Biochemist: The target is a BON domain-containing protein from Devosia pacifica.

Target sequence: MRGGQPEKCISSRERAMRDMVMSAVRSKIARDRLRCDQVIISGRPMLTKYRERILRGEFENISLRRSILIADAVGVQIDLQVAA

Starting antibody Fv, numbered sequentially along each chain: VH: EVQLVESGPALVKPTQTLTLTCSFSGFSLSTSDLIVSWIRQPPGKALEWLALIHSVAGLIYITYSSSLKTRLTISKDTSKSQVVLTMTNMDPVDTATYYCARAKSGRTLFDYTFDLWGRGTLVTVSS VL: QPVLTQPPSASGTPGQRVTISCSGSSSFSGYYDASWYQQVPGTAPKLLIYGNNKRPSGVPDRFSGSKSATSASLAISGLQSEDEADYYCAAVDISLDNESVFGGGTKLTVL

Structure prediction before any mutation:
């Protein structure tokens, strides 16, 4: 439910998870110099403006759910460890 | 007042494992912004970043120097208010002053700056 | 191979303005915030500048920072004898999984 929920309504853990996933996406794009036409999200190439915001570390308008979709599109592998 | 103190051996023989402890005082370890890093400096040489552990919202994020990552392990012991670094297979070129430092997030969660440093501990690696 | 390059030395006389540059590699440039550290010989480093141009509490306003797309700069105005120290720039390299990187350091001599 994206359109009606402000950033301040998500938990600090959800925000931290989003930032960790998006940081891996950012690293992958930078390391591999991925072009926008190499990143397909929901059938469409990533916009240049969106790619640049990701590289600048501007994640506040990206939900955790969307960050997982982007991670899949760029080929980021996520290893989740749950600790006691 | 907040303080960090490094402890560990002053002398290590080649091939041995170095264990360094960073002890904290003057703040609570329950904060989501606790970030600790290890940085070393060989005598007369530049600062070299080694590792960082970041506790945030019950999650743990760890990053290592890519050139040294196979030799380094960083961990946090909240019950003792300590962060521990181990470095395997020590060599005379690893002789340096080792610092622990508190970091803060900058514009993004992972833009780290080191706003509080321990006094450092000299580790000499020789036969 | 270091991704942040600083001149090895700089000098000035009391009252003058000195700048110290910090240049990132092409793969690194444009996507980092720079920080600067002062190290008086025999002591631990001290944070001078973060977020390209912000000063922590207690750092005099004669220290200032700036950043362009390809480089960062530390400026010291009204140079004083106690400013004689080593200066390091630093940044996080996003292409190396947020590894922090220090420059090689600049030894500032106050003549």
């Amino acid at each position: 439910m994206r359109g009606g929920q402000p950033e301040k309504c998500i938990s600090s853990r959800e925000r931290a998870m989003r930032d960790m996933v998006m940081s891996a996406v950012r690293s992958k794009i930078a390391r591999d110099r991925l072009r926008c036409d190499q990143v397909i999200i929901s059938g469409r190439p990533m916009l240049t403006k969106y790619r640049e915001r990701i590289l600048r570390g501007e994640f506040e308008n990206i939900s955790l759910r969307r960050s997982i979709l982007i991670a899949d599109a760029v080929g980021v592998q996520i290893d989740l460890q749950v600790a006691a | 007042e907040v303080q960090l103190v490094e402890s560990g051996p002053a002398l290590v023989k080649p091939t041995q494992t170095l264990t360094l402890t960073c002890s904290f005082s003057g703040f609570s370890l329950s904060t989501s912004d606790l970030i600790v890093s290890w940085i070393r400096q060989p005598p007369g040489k530049a600062l070299e970043w080694l590792a960082l552990i970041h506790s945030v919202a019950g999650l743990i994020y760890i990053t290592y120097s890519s050139s040294l990552k196979t030799r380094l392990t960083i961990s946090k012991d909240t019950s003792k208010s300590q962060v521990v670094l181990t470095m395997t297979n020590m060599d005379p070129v690893d002789t340096a002053t080792y610092y622990c430092a508190r970091a803060k997030s900058g514009r993004t969660l992972f833009d780290y700056t080191f706003d509080l440093w321990g006094r450092g501990t000299l580790v000499t690696v020789s036969s | 191979q270091p991704v942040l390059t600083q001149p090895p030395s700089a000098s000035g006389t009391p009252g003058q303005r000195v700048t110290i540059s910090c240049s990132g590699s092409s793969s690194f440039s444009g996507y980092y915030d720079a920080s600067w550290y002062q190290q008086v010989p025999g002591t631990a480093p001290k944070l001078l500048i973060y977020g390209n141009n912000k000063r922590p509490s207690g750092v005099p306003d004669r220290f200032s920072g700036s950043k362009s797309a390809t480089s960062a700069s530390l400026a010291i105005s009204g140079l004083q004898s106690e400013d004689e120290a080593d200066y390091y720039c630093a940044a996080v390299d996003i292409s190396l999984d947020n590894e922090s990187v220090f420059g090689g350091g600049t030894k500032l001599t106050v003549l």

Structural biologist: All structures and binding outcomes here are computed predictions, and none is measured.

Biochemist: The first trial pairs heavy-chain p.Leu59His with light-chain p.Asp97Phe. The leucine rests against target Arg13, Ala16, Met17 and Met20, and the aspartate forms a salt bridge with target Arg31. How does the variant stack up against the starting design?

Structural biologist: Far behind on predicted binding, with no reliable pose. A polar ring on a greasy patch and a lost charge pair could both hurt. The start remains the working design.

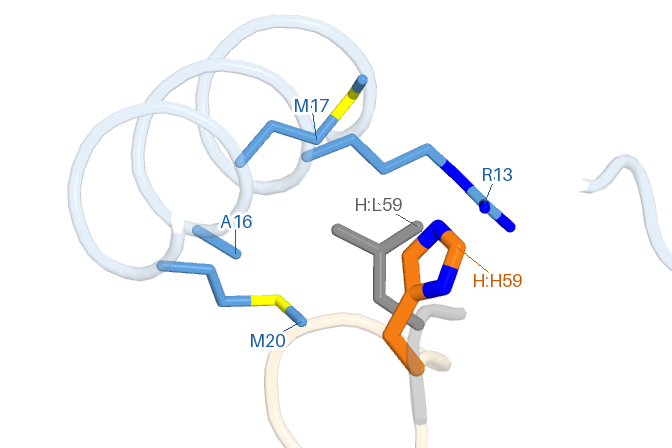
Heavy-chain p.Leu59His, with the old side chain gray, the new one orange, and target Arg13, Ala16, Met17 and Met20 blue. Throughout, dashed lines are the polar contacts of just the one model drawn; the text follows the consensus of the predictions, so the two can differ.

Biochemist: How would heavy-chain p.Gly58Arg with light-chain p.Tyr31Trp change the interaction? The glycine grazes target Arg13. The tyrosine lies against target Leu55 and Arg56 and hydrogen-bonds to Glu52 and, through its backbone, Arg26.

Structural biologist: They are predicted to weaken it greatly, leaving no trustworthy placement. The new arginine may repel target Arg13, while tryptophan adds bulk and lacks tyrosine's hydroxyl.

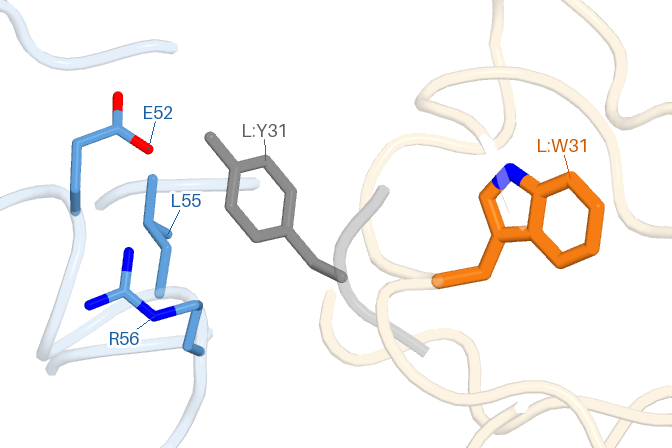
Light-chain p.Tyr31Trp beside target Glu52, Leu55 and Arg56.

Biochemist: Heavy-chain p.Leu59Pro and light-chain p.Tyr31Gln replace the leucine on target Met17 and the tyrosine on target Leu55. Is affinity enhanced?

Structural biologist: No, predicted affinity is sharply diminished, and the docking is uncertain. Proline may distort CDR-H2, and glutamine can hydrogen-bond but offers no aromatic face.

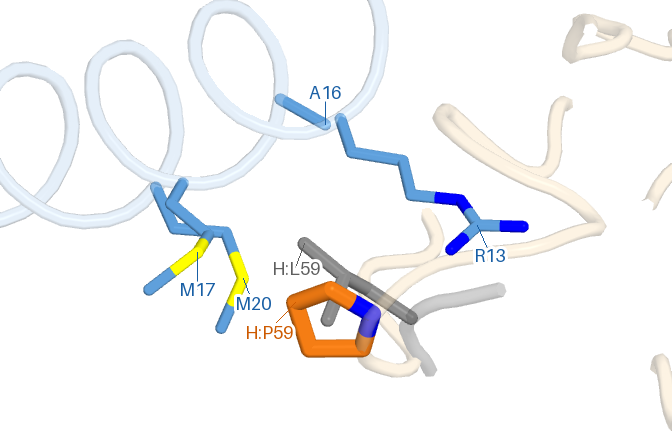
Heavy-chain p.Leu59Pro beside target Arg13, Ala16, Met17 and Met20.

Biochemist: What would you anticipate from heavy-chain p.Phe110Pro with light-chain p.Tyr31Arg? The phenylalanine covers target Asp19, Met20 and Ser23, and the tyrosine is again the partner of target Glu52.

Structural biologist: A decline in predicted binding. The pose shifts, proline makes no lasting contact, and arginine only brushes target Arg56, Gly57 and Glu58. Heavy-chain Asp33 gains a salt bridge to target Arg13, apparently too little to replace the aromatic packing.

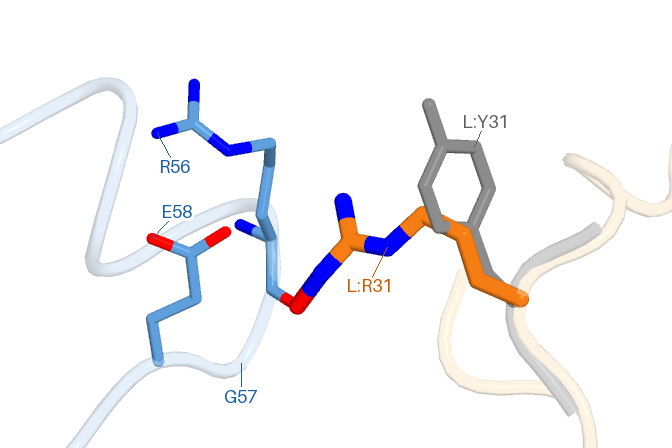
Light-chain p.Tyr31Arg near target Arg56, Gly57 and Glu58, with the old binder laid onto the new pose.

Biochemist: In what direction, if any, would heavy-chain p.Gly58Gln with light-chain p.Ile94Asp move binding? The glycine skims target Arg13, while the isoleucine sits against target Arg26 and Ala30, its backbone hydrogen-bonded to target Ser27.

Structural biologist: Steeply downward in the prediction, with no dependable pose. Aspartate probably pays to shed water where isoleucine supplies nonpolar packing, and glutamine may crowd CDR-H2.

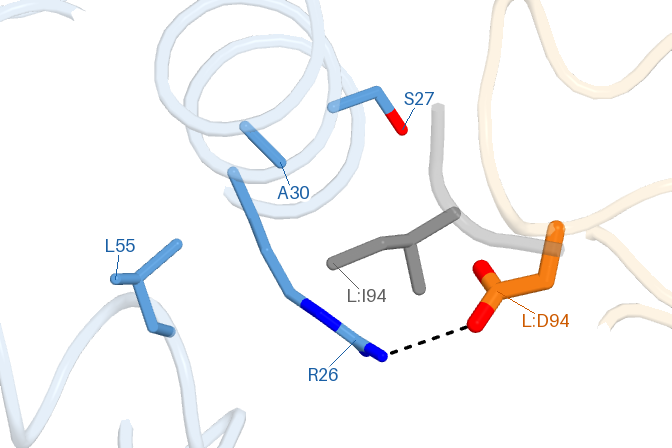
Light-chain p.Ile94Asp among target Arg26, Ser27, Ala30 and Leu55.

Biochemist: How do light-chain p.Tyr31Trp and p.Ser95Tyr affect the thermodynamic favourability of binding? The original tyrosine lies on target Leu55 and Arg56, and the serine on target Ala30 and Arg31.

Structural biologist: It is predicted to go down a long way. No convincing complex emerges, so I can only suggest that these sites accommodate larger rings poorly.

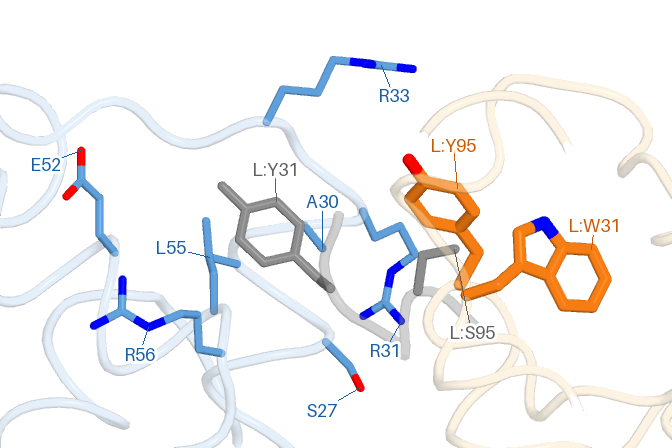
Light-chain p.Ser95Tyr and p.Tyr31Trp near target Ala30, Arg31, Glu52, Leu55 and Arg56.

Biochemist: Heavy-chain p.Gly58Tyr and light-chain p.Ser27Arg replace residues that just reach target Arg13 and Arg33, respectively. How does this compare with the working design?

Structural biologist: Behind it in predicted binding. The tyrosine hydrogen-bonds to target Arg13, packs against it, Met17 and Leu80, and pairs backbones with target Gln81. The new arginine finds no steady partner. Heavy-chain Ala57 and Leu59 lose contacts with target Arg13, so the gains may come at their neighbours' expense.

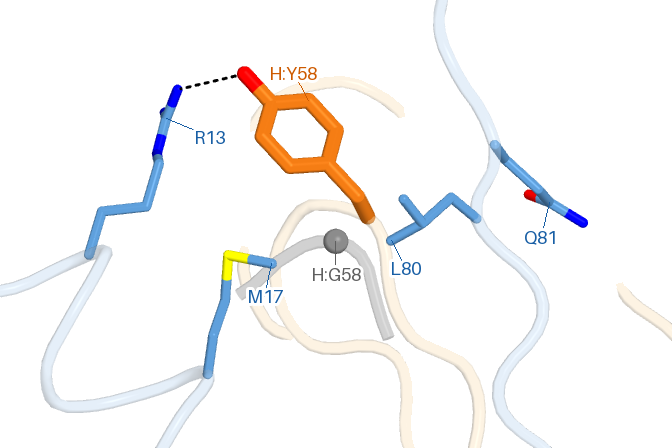
Heavy-chain p.Gly58Tyr near target Arg13, Met17, Leu80 and Gln81, with the old binder laid onto the new pose.

Biochemist: What would heavy-chain p.Leu59Trp and p.Arg107Asn do to the interaction? The leucine occupies the patch around target Met17. The arginine hydrogen-bonds to the backbone of target Arg56 but sits near the similarly charged target Arg26.

Structural biologist: Weaken it severely, by prediction, with no credible pose. Tryptophan may be too large and asparagine too short, outweighing any relief from repulsion.

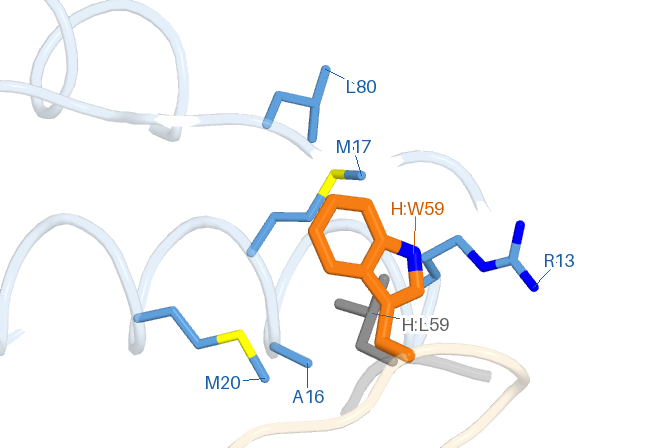
Heavy-chain p.Leu59Trp, laid onto the earlier pose, near target Arg13, Ala16, Met17 and Met20.

Biochemist: Do heavy-chain p.Arg107Met and light-chain p.Asp97Gly enhance affinity? They replace the partners of the target's Arg56 backbone and Arg31 side chain.

Structural biologist: No, modelled affinity is much diminished and the placement unresolved. Methionine keeps much of arginine's length but cannot donate its hydrogen bond, and glycine cannot form a salt bridge. Either loss could matter.

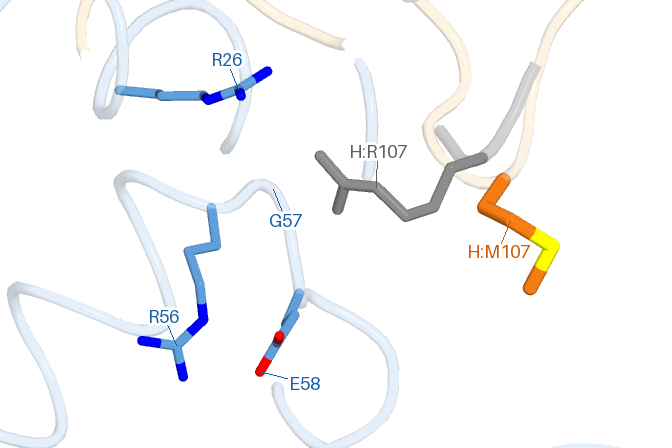
Heavy-chain p.Arg107Met, laid onto the earlier pose, near target Arg26, Arg56, Gly57 and Glu58.

Biochemist: What do you expect from heavy-chain p.Arg107Gly with light-chain p.Tyr31Leu, where the old side chains hydrogen-bond to target Arg56 and Glu52, respectively?

Structural biologist: A large decline in predicted binding, without a reliable pose. Neither new side chain can make those bonds, and glycine may also loosen CDR-H3.

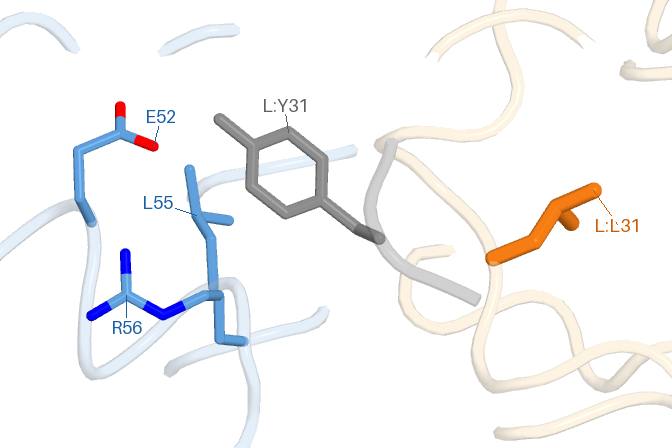
Light-chain p.Tyr31Leu, laid onto the earlier pose, near target Glu52, Leu55 and Arg56.

Biochemist: Which way would heavy-chain p.Ala57Gln with light-chain p.Ser95Asp move binding? The alanine nestles against target Ser12 and Arg13, its backbone hydrogen-bonded to the latter. The serine meets target Ala30 and Arg31.

Structural biologist: Far downward in the prediction, and the docking is unclear. Aspartate near target Arg31 sounds attractive, but burying its charge or fitting glutamine into alanine's space may cost more.

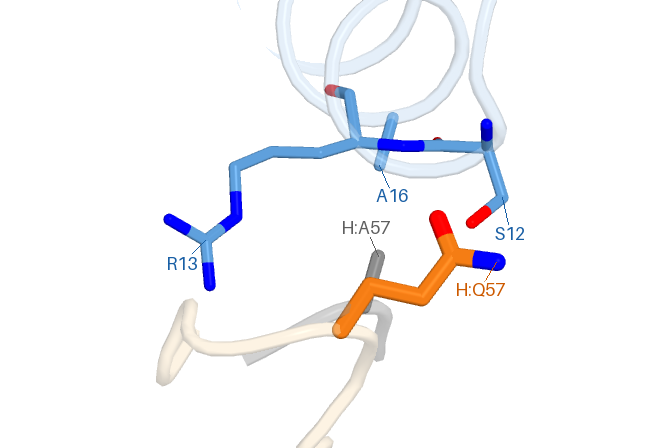
Heavy-chain p.Ala57Gln, laid onto the earlier pose, near target Ser12, Arg13 and Ala16.

Biochemist: How is binding favourability affected by heavy-chain p.His54Leu and p.Phe110Leu? The histidine has no steady target contact, while the phenylalanine spans target Asp19, Met20 and Ser23.

Structural biologist: It is predicted to go up, and both edits enter the working design. Heavy-chain Leu54 grazes target Met20, and heavy-chain Leu110 retains only target Ser23. Heavy-chain Arg107 leaves target Arg26 and Arg56 to pack against Glu58 and form a salt bridge with Glu60, while heavy-chain Thr108 reaches target Phe59. Better charge pairing or a nonpolar neighbour for target Met20 could explain the gain, but neither edit is isolated.

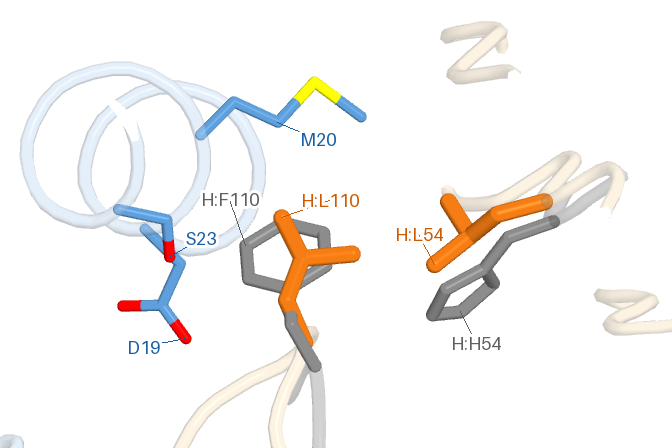
Heavy-chain p.Phe110Leu and p.His54Leu beside target Asp19, Met20 and Ser23.

Biochemist: How does heavy-chain p.Asp111Asn with light-chain p.Ser27Thr stack up against that working design? The aspartate forms a salt bridge with target Arg26, and the serine brushes target Arg33.

Structural biologist: Behind it on computed binding. Neither replacement holds a target contact, although light-chain Asp97 gains a hydrogen bond to target Ser27. Asparagine preserves aspartate's shape, so the missing charge is a plausible cause.

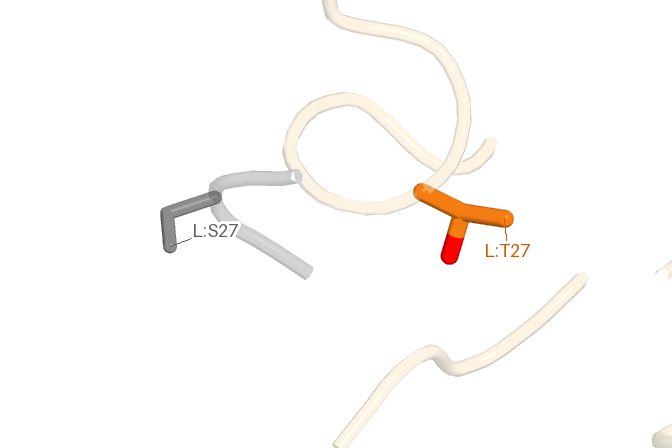
Light-chain p.Ser27Thr, with the old binder laid onto the new pose and no target residue near enough to draw.

Biochemist: How would heavy-chain p.Leu109Tyr with light-chain p.Ser95Ala change the interaction? Here the leucine contacts target Ala16, Asp19 and Met20, with a backbone hydrogen bond to Asp19, and the serine touches target Ala30.

Structural biologist: They are expected to weaken it. Tyrosine keeps the leucine's contacts except target Met20, and alanine still meets target Ala30. Such small differences don't clearly explain the result.

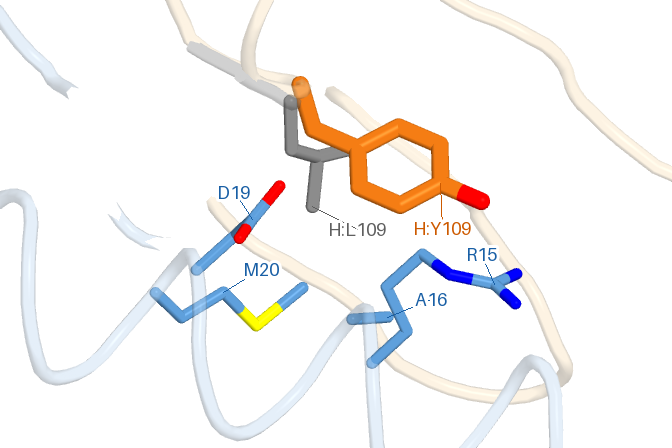
Heavy-chain p.Leu109Tyr beside target Arg15, Ala16, Asp19 and Met20.

Biochemist: Is affinity enhanced by heavy-chain p.Thr108Ser with the reversion p.Leu110Phe? The threonine lies against target Gly57 and Phe59, and the leucine against target Ser23.

Structural biologist: Yes, predicted affinity is enhanced, and both edits are kept. Serine holds target Phe59, and phenylalanine again covers target Asp19, Met20 and Ser23. Heavy-chain Arg107 trades its salt bridge for target Gly57 and the Arg56 backbone. The ring's broader coverage may help, which hints that the earlier gain came despite its removal, though serine's share is unknown.

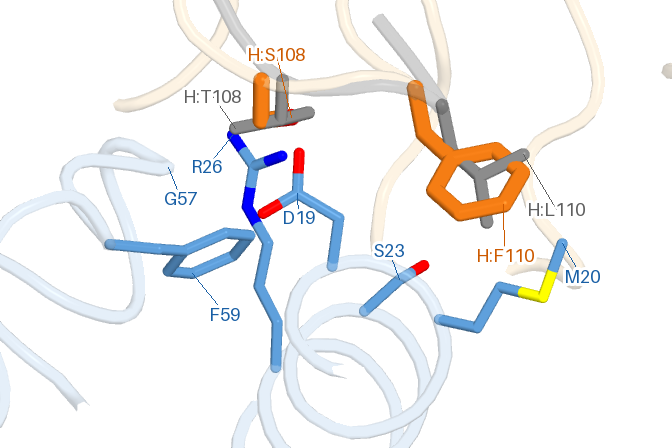
Heavy-chain p.Thr108Ser and p.Leu110Phe near target Asp19, Met20, Ser23, Gly57 and Phe59.

Biochemist: What would you anticipate from heavy-chain p.Lys104Met and p.Gly106Tyr? Neither original residue consistently touches the target.

Structural biologist: An improvement in predicted binding, so both join the working design. Neither new residue makes steady contact either. Light-chain Ser95 gains packing against target Arg31, but light-chain Phe28 loses target Ala30, Arg33 and Leu55, and heavy-chain Arg107 nears target Arg26 again. The contacts don't explain the gain. Perhaps CDR-H3 holds its shape better.

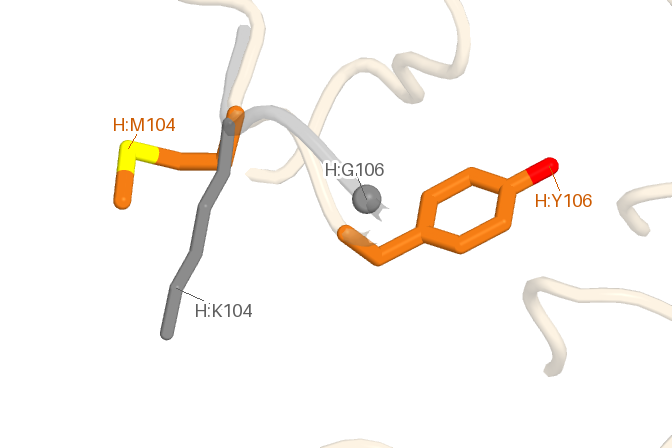
Heavy-chain p.Lys104Met and p.Gly106Tyr, with no target residue near enough to draw.

Biochemist: In what direction would heavy-chain p.Leu109Phe and p.Phe110Met move binding? The leucine now rests on target Ala16 and Asp19, and the phenylalanine on target Asp19, Met20 and Ser23.

Structural biologist: Downward, according to the prediction. Heavy-chain Phe109 adds target Met20, but heavy-chain Met110 keeps only target Ser23. Heavy-chain Leu59 loses target Arg13, and light-chain Asn98 loses its hydrogen bond to target Ser23. A ring one position earlier seems a poor substitute.

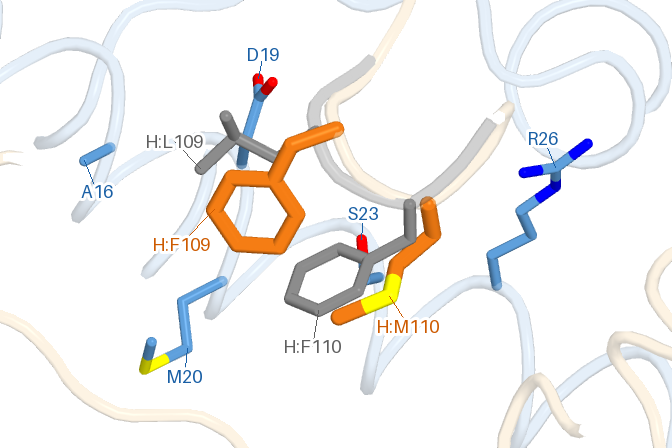
Heavy-chain p.Leu109Phe and p.Phe110Met near target Ala16, Asp19, Met20 and Ser23.

Biochemist: What happens to binding favourability with heavy-chain p.Leu54Met and p.Asp111Trp? The leucine just reaches target Met20, and the aspartate pairs with target Arg26.

Structural biologist: It falls steeply in the prediction. The pose shifts, with methionine against target Met20 and tryptophan against target Asp19, Met20 and Ser23. The salt bridge disappears, and heavy-chain Arg107 loses target Arg56 and Gly57. Extra nonpolar packing apparently cannot replace those anchors.

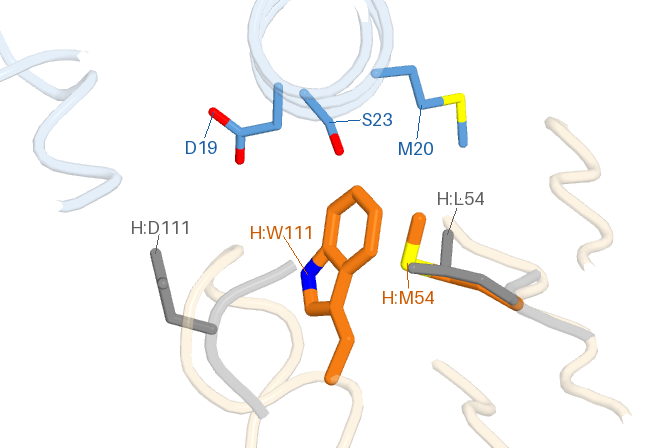
Heavy-chain p.Asp111Trp and p.Leu54Met near target Asp19, Met20 and Ser23, with the old binder laid onto the new pose.

Biochemist: Which design comes out best overall?

Structural biologist: The one carrying heavy-chain p.His54Leu, p.Lys104Met, p.Gly106Tyr and p.Thr108Ser. Its predicted binding is far better than the start's, and its interface is confidently modelled.

Final sequence: VH: EVQLVESGPALVKPTQTLTLTCSFSGFSLSTSDLIVSWIRQPPGKALEWLALILSVAGLIYITYSSSLKTRLTISKDTSKSQVVLTMTNMDPVDTATYYCARAMSYRSLFDYTFDLWGRGTLVTVSS VL: QPVLTQPPSASGTPGQRVTISCSGSSSFSGYYDASWYQQVPGTAPKLLIYGNNKRPSGVPDRFSGSKSATSASLAISGLQSEDEADYYCAAVDISLDNESVFGGGTKLTVL

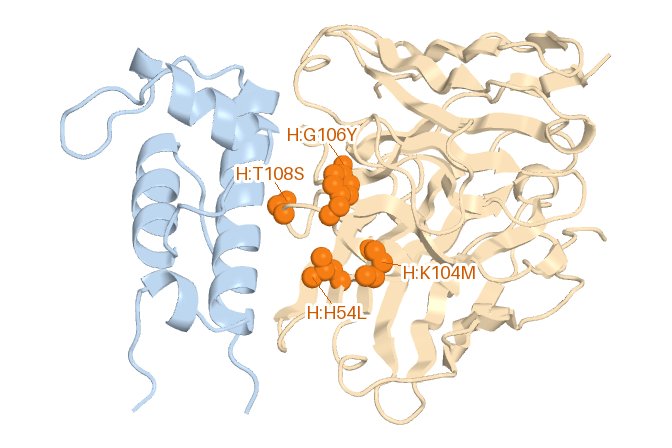
The whole final complex, with the target pale blue, the binder pale orange and side chains that differ from the start as orange spheres.

Biochemist: So what does this target want from a binder?

Structural biologist: Along the target helix from Ser12 to Ser23, the predictions favor fitted nonpolar side chains: on the heavy chain, small Ala57, aliphatic Leu59 and Leu109, and aromatic Phe110, with Leu54 nearby. Further along, they favor acidic heavy-chain Asp111 opposite target Arg26, nonpolar light-chain Ile94 against target Ala30, small light-chain Ser95 by target Arg31, and light-chain Asn98 hydrogen-bonding to target Ser23.

From target Glu52 to Phe59, they favor the ring of light-chain Tyr31, a long hydrogen-bond donor at heavy-chain Arg107, and compact heavy-chain Ser108. Heavy-chain Met104 and Tyr106 are favored together despite making no steady contact.

The predictions argue against enlarging heavy-chain Ala57, Gly58 or Leu109, replacing heavy-chain Leu59, heavy-chain Arg107 or light-chain Tyr31, putting an acid at light-chain Ile94, or removing the charge of heavy-chain Asp111. Because the edits come in pairs, each preference at a single position remains an inference.